Scientist: Which surface does this nanobody cover on its target, the TlpA family protein disulfide reductase from Sedimenticola?

The target sequence is: MRRWLWSWLLPLLLLTACDSAQAPLTIGQPVPAVQLERFAGGQLQFPDAYQGRVVLIHFWADWCALCRDELQESEPLHRRYHDQGLAVLAINMQQSRDTVADYLSRLAISYPVLLDGEGEMAQRYGVSALPLVYLLDRQGRLHTRMLGGASATQLEQIVKQLL

The starting binder is: QVQLVESGGGMVQPGGSLRLSCAASGFTFSSYLMSWVRRAPGKGPEWVSTIFPGGSHTSYADSVKGRFTISRDNAKNTLYLQMNSLKPEDTALYYCATDKKYSDGYYEHWGQGTQVTVSS

Predicted structure:
């Protein structure tokens, strides 16, 4: 009689693991949890570290010609809305700390820079081309996906709706 | 022993001007991103302005843009805020603060603040 109970639990656990590994991100759904390294030092669990905040994510690399201006243009958004619950993040796609440090030395940004050194976030979040912006609502759900660039005005309008 | 000491607050009429100063000691001032933050009665902190270490970049809240000017003198370890065309809604306790680059907007050190009161 005890052998029947654990047979029912085993199939359920396997199904959930398989689906999370292969699904593209869906608007309105929670984003996958990943561990990221901070450029400034330490690690965090994303998106849990930003629970309750609207999250503006810039995916970038130094070879992305449009990324520089987009990162710089988000500094005023970070300053203006941080105390209202906005988190602006720049997530580097699989480049070395030295490459990231050199790139950042030519920018005037103060918001967090995170590293996806092993590519887990790129894989699970469907990051295959840059520039890419994700906006998350306060519940960690994907609200907006913008591939190929976004103006600061567009981003500000969406951020204000989600705050 | 980081110390930040604000001064230059006071009472002014609407349309008036004030210049705030923040004397810094106990750290390498020229290497730090510096901010002015204000707290109106019964409200939480509101970011006003930020200046980057070399003075190469400044930013302002929309409510103060065009009226306030942030500056720094790294030789004197002093941060400034020139406030022109003051309005009653600028009434607040004004703090200078150090900020870490690439942080979640956490201010590492704060002064005690200087009171600005704009009333007719």

Colleague: It covers a helical face bearing R79 and R80, and a neighbouring loop running from L107 to P112. Numbering is sequential along each chain, without an antibody scheme. Every structure and effect here is computed rather than measured.

Scientist: In the starting binder, H57 in CDR2 rests against target A108, while Y106 in CDR3 has no stable partner. What do H57A and Y106P do?

Colleague: They give a predicted gain, so both carry forward into the incumbent, the best design so far. A57 only grazes target A108, and P106 lies against target H82. Proline may also stiffen CDR3, though neither edit can be credited alone.

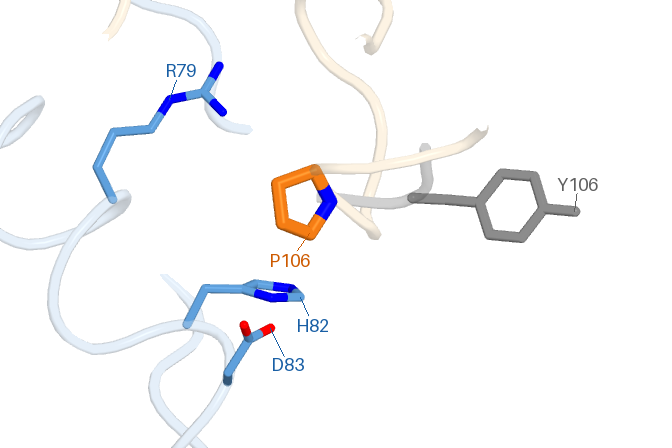
Y106P beside target R79, H82 and D83, with the old side chain gray, the new one orange and target residues blue. Only one of the repeated predictions is pictured each time, with dashes for its possible hydrogen bonds; only those that persist from model to model count as bonds in the text.

Scientist: Binder L33 in CDR1 just brushes target R79 and S110. What about L33D with P106L, replacing the proline against target H82?

Colleague: The predicted effect is strongly negative. The binder sits differently, with D33 skimming target Y50 and P112, and L106 making no lasting contact. A poorly accommodated charge or a looser CDR3 could be responsible.

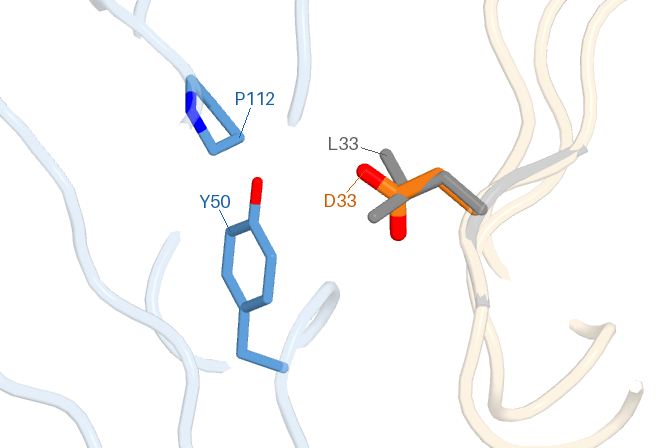
L33D with target Y50 and P112.

Scientist: Binder T50 leans on target R79, and binder F52 covers target E75, A108, I109 and S110. How do T50D and F52R fare?

Colleague: They bring a large predicted loss, and no reliable binding arrangement emerges. The charges look complementary to target R79 and E75, but may not line up well enough to repay the cost of shedding water.

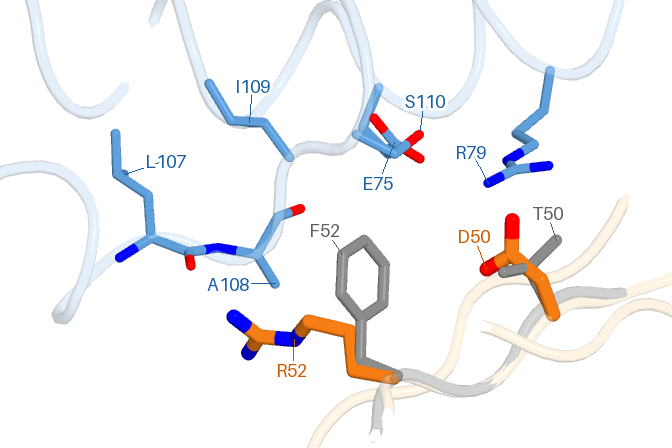
T50D and F52R with target E75, R79 and L107 to S110.

Scientist: Binder K101 lightly touches target L107, I109 and S110. Suppose K101P joins L33W, enlarging the leucine near target R79?

Colleague: That is expected to hurt badly, leaving the binder's placement uncertain. Tryptophan may crowd the interface, or proline may distort the CDR3 backbone.

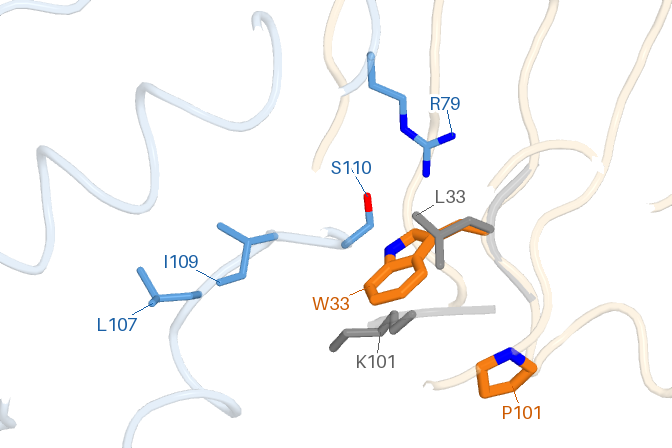
L33W and K101P with target R79, L107, I109 and S110.

Scientist: Binder D99 forms a salt bridge with target R79. Binder D104 forms one with target R38, and hydrogen-bonds to target Y50 and the H82 backbone. What follows from D99R and D104N?

Colleague: Binding is predicted to weaken sharply, with no trustworthy contacts to inspect. Charge is the likely cause: arginine would face another arginine, and neutral asparagine cannot form a salt bridge.

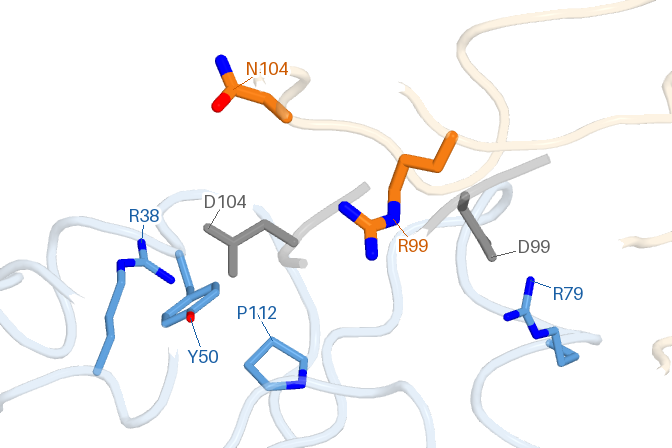
D99R and D104N with target R38, Y50 and R79.

Scientist: And D104Y, replacing that partner of target R38, together with Y107F, where the binder's tyrosine skims target R79 and D83?

Colleague: A large predicted loss follows, without a settled position for the binder. Removing the acid is again a plausible cause, although the added bulk or the missing hydroxyl at binder position 107 could contribute.

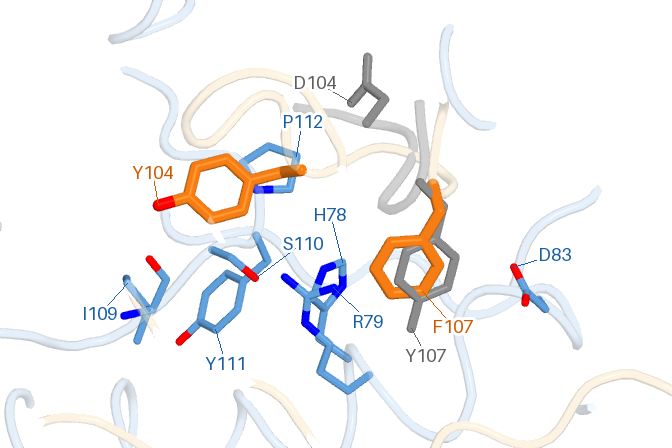
D104Y and Y107F with target H78, R79, D83 and I109 to P112.

Scientist: Another variant combines L33Y and K101P, at two binder positions that graze target S110. What happens?

Colleague: The predicted effect is heavily negative, and the docking is unresolved. This variant shares both the proline and an aromatic residue at binder position 33 with the earlier tryptophan variant, so crowding and backbone strain remain inseparable.

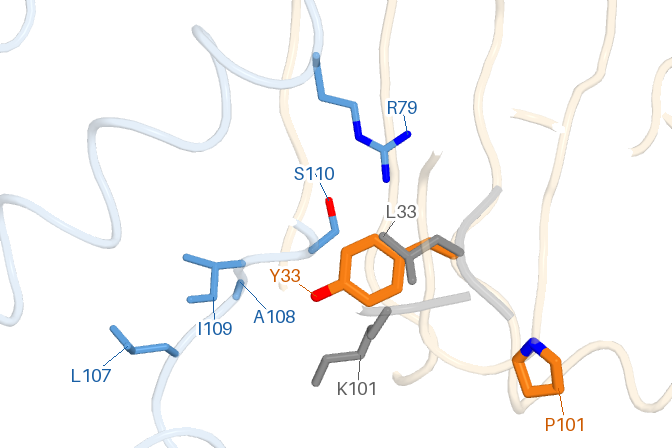
L33Y and K101P with target R79 and L107 to S110.

Scientist: Binder Y102 nestles among target F39, L104, I109 and V113, its backbone hydrogen-bonded to that of target S110. What about Y102V plus F52L, replacing the ring over target A108?

Colleague: Together they are expected to hurt greatly. No dependable complex emerges. Both replacements are hydrophobic, but may be too small to cover what the rings cover.

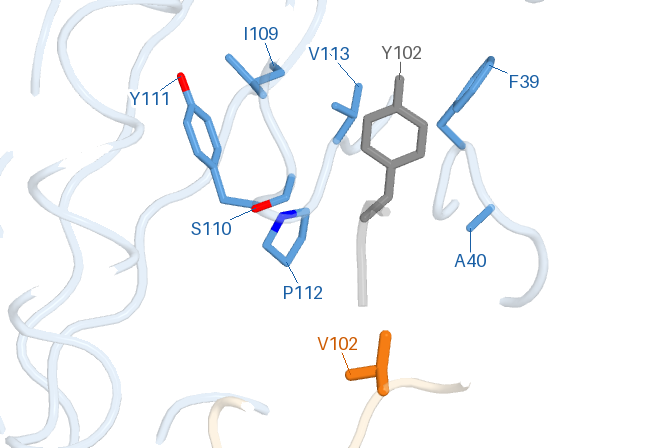
Y102V with target F39, A40 and I109 to V113.

Scientist: What if Y102W puts a larger ring in that hydrophobic patch, while K101V replaces the lysine brushing target L107?

Colleague: This variant is predicted to weaken binding severely, and its contacts are uncertain. The patch may not accommodate tryptophan's shape, or branched valine may disturb the loop that presents it.

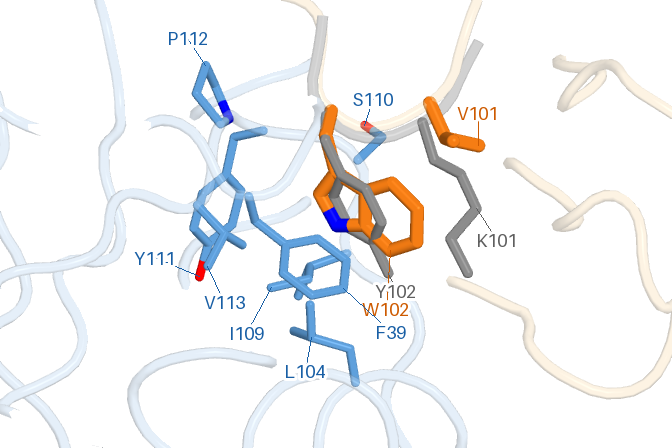
K101V and Y102W with target F39, L104, I109 and V113.

Scientist: How about pairing L33W, near target R79 and S110, with Y102V, at the tyrosine against target F39?

Colleague: The predicted loss is large, with no clear docking arrangement. Added bulk at one site apparently does not make up for a smaller residue at the other, and both edits may be harmful.

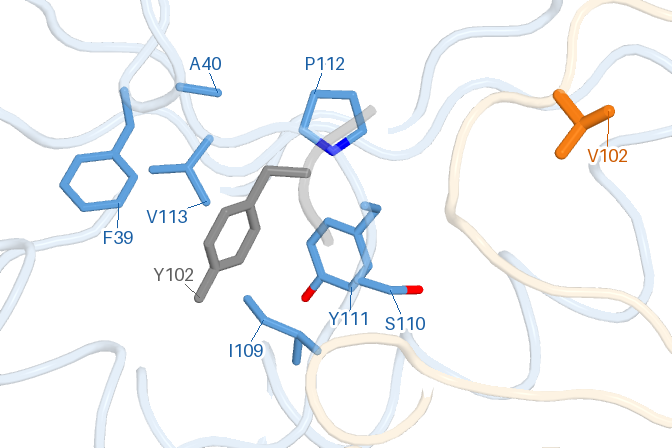
Y102V with target F39, I109, S110 and V113.

Scientist: Binder S35, like L33, only just reaches target R79. What do the larger side chains of L33Y and S35M do?

Colleague: They are expected to hurt substantially, and the binder cannot be placed reliably. A light contact need not mean spare room, so these residues may crowd their own neighbours.

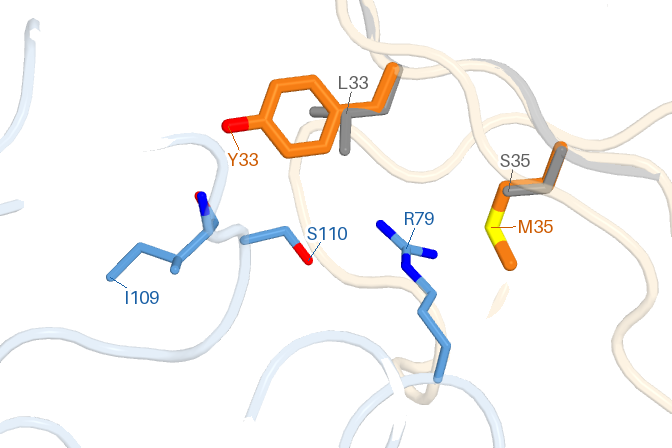
L33Y and S35M with target R79, I109 and S110.

Scientist: Consider L33W with A57F, where the binder's leucine grazes target R79 and S110 and its alanine grazes target A108.

Colleague: The predicted effect is strongly negative. W33 lies against target E75, A108, I109 and S110, and binder S103 gains a backbone hydrogen bond to target S110. However, binder F52 loses its contacts with target I109 and S110, and F57 finds no steady partner. Tryptophan seems to compete with F52 for the same surface.

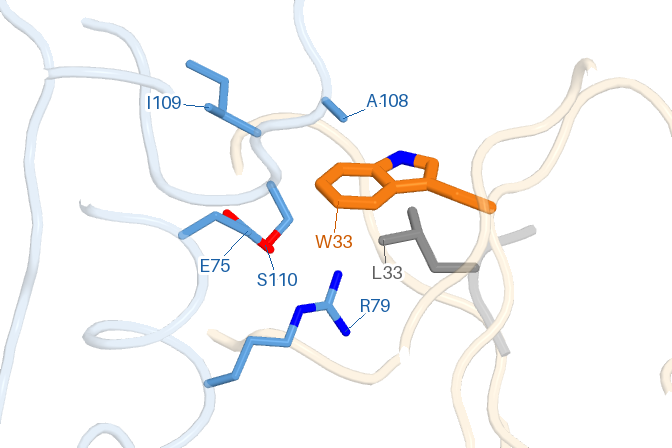
L33W with target E75, R79, A108, I109 and S110.

Scientist: What about F52N, replacing the ring against target E75 and A108 to S110, with G105N, at a glycine just touching target H82?

Colleague: That gives a large predicted gain, and the variant becomes the incumbent. N52 hydrogen-bonds to the backbone of target S105 and L107, and rests against L107 and A108. Binder L33 now settles on target A108 and binder A57 on target L107, while binder T50 trades packing for a hydrogen bond with target R79. A smaller, polar side chain may satisfy exposed backbone and let its neighbours fit closer. N105 has no consistent target contact but could shape CDR3, so the credit belongs to the pair.

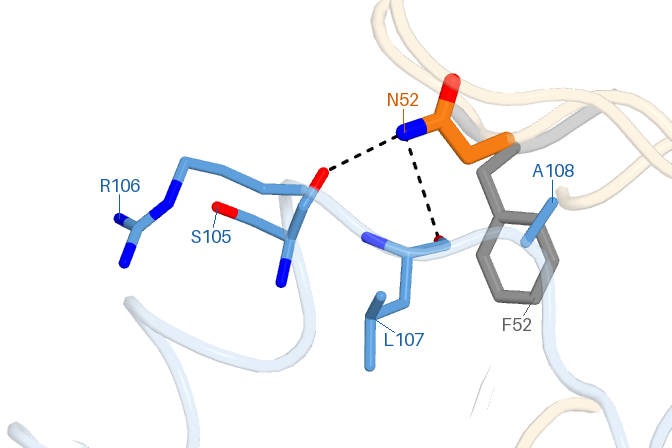
F52N with target S105, R106, L107 and A108.

Scientist: In this incumbent, L33 sits against target A108 and S110, and T50 hydrogen-bonds to target R79. How do L33V and T50V compare?

Colleague: They are predicted to weaken binding markedly. V33 merely brushes target I109, while V50 rests on target E75 and A108. Valine lacks both leucine's reach and threonine's hydroxyl, and either difference could matter.

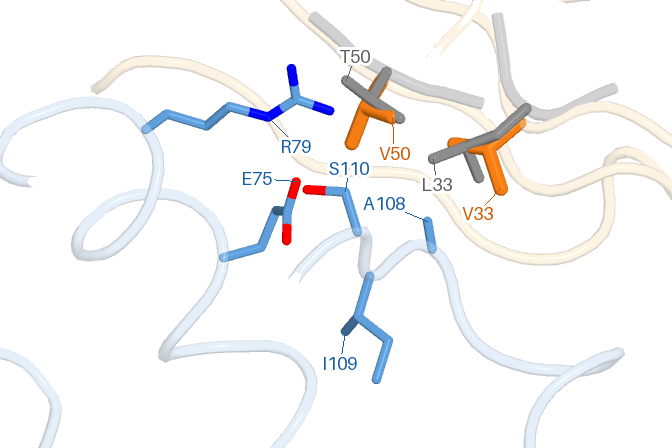
L33V and T50V with target E75, R79 and A108 to S110.

Scientist: And L33W, at the leucine against target A108, with Y102F, removing the hydroxyl from the ring among target F39, L104, I109 and V113?

Colleague: The result is a large predicted loss, with no reliable contacts to explain it. Every variant carrying L33W fares poorly, so this does not establish that the hydroxyl is needed.

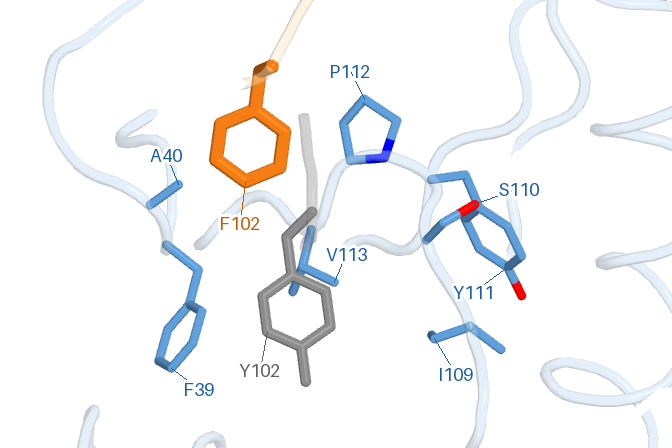
Y102F with target F39, A40 and I109 to V113.

Scientist: Which design comes out best overall?

Colleague: The one carrying F52N, H57A, G105N and Y106P, a large predicted gain over the start, with a confidently modelled interface.

Its sequence is: QVQLVESGGGMVQPGGSLRLSCAASGFTFSSYLMSWVRRAPGKGPEWVSTINPGGSATSYADSVKGRFTISRDNAKNTLYLQMNSLKPEDTALYYCATDKKYSDNPYEHWGQGTQVTVSS

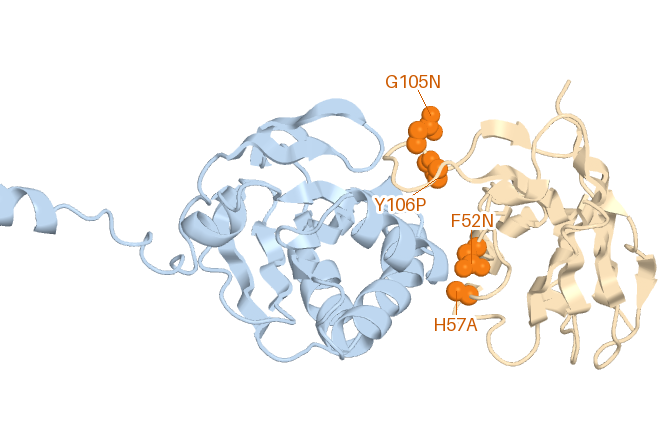
The whole final complex, with the target pale blue, the binder pale orange and side chains that differ from the start as orange spheres.

Scientist: So what does this target want from a binder?

Colleague: The predictions favor a CDR3 that sets Y102 into the target's hydrophobic patch and pairs the backbones of Y102 and S103 with target S110. They favor acids facing arginines: binder D104, D99 and framework D62 meet target R38, R79 and R80, respectively. Target R79 also takes hydrogen bonds from binder T50 and Y107, and lies against binder W47. Around target L107 and A108, the preferred binder combination is leucine at 33, asparagine at 52 and a small alanine at 57.

They disfavor variants that remove the CDR3 acids, put charges at binder positions 50 and 52, or replace binder L33, K101 or Y102. Since all edits come in pairs, these are cautions about combinations. Above all, the predictions favor a close fit with satisfied polar groups over added bulk.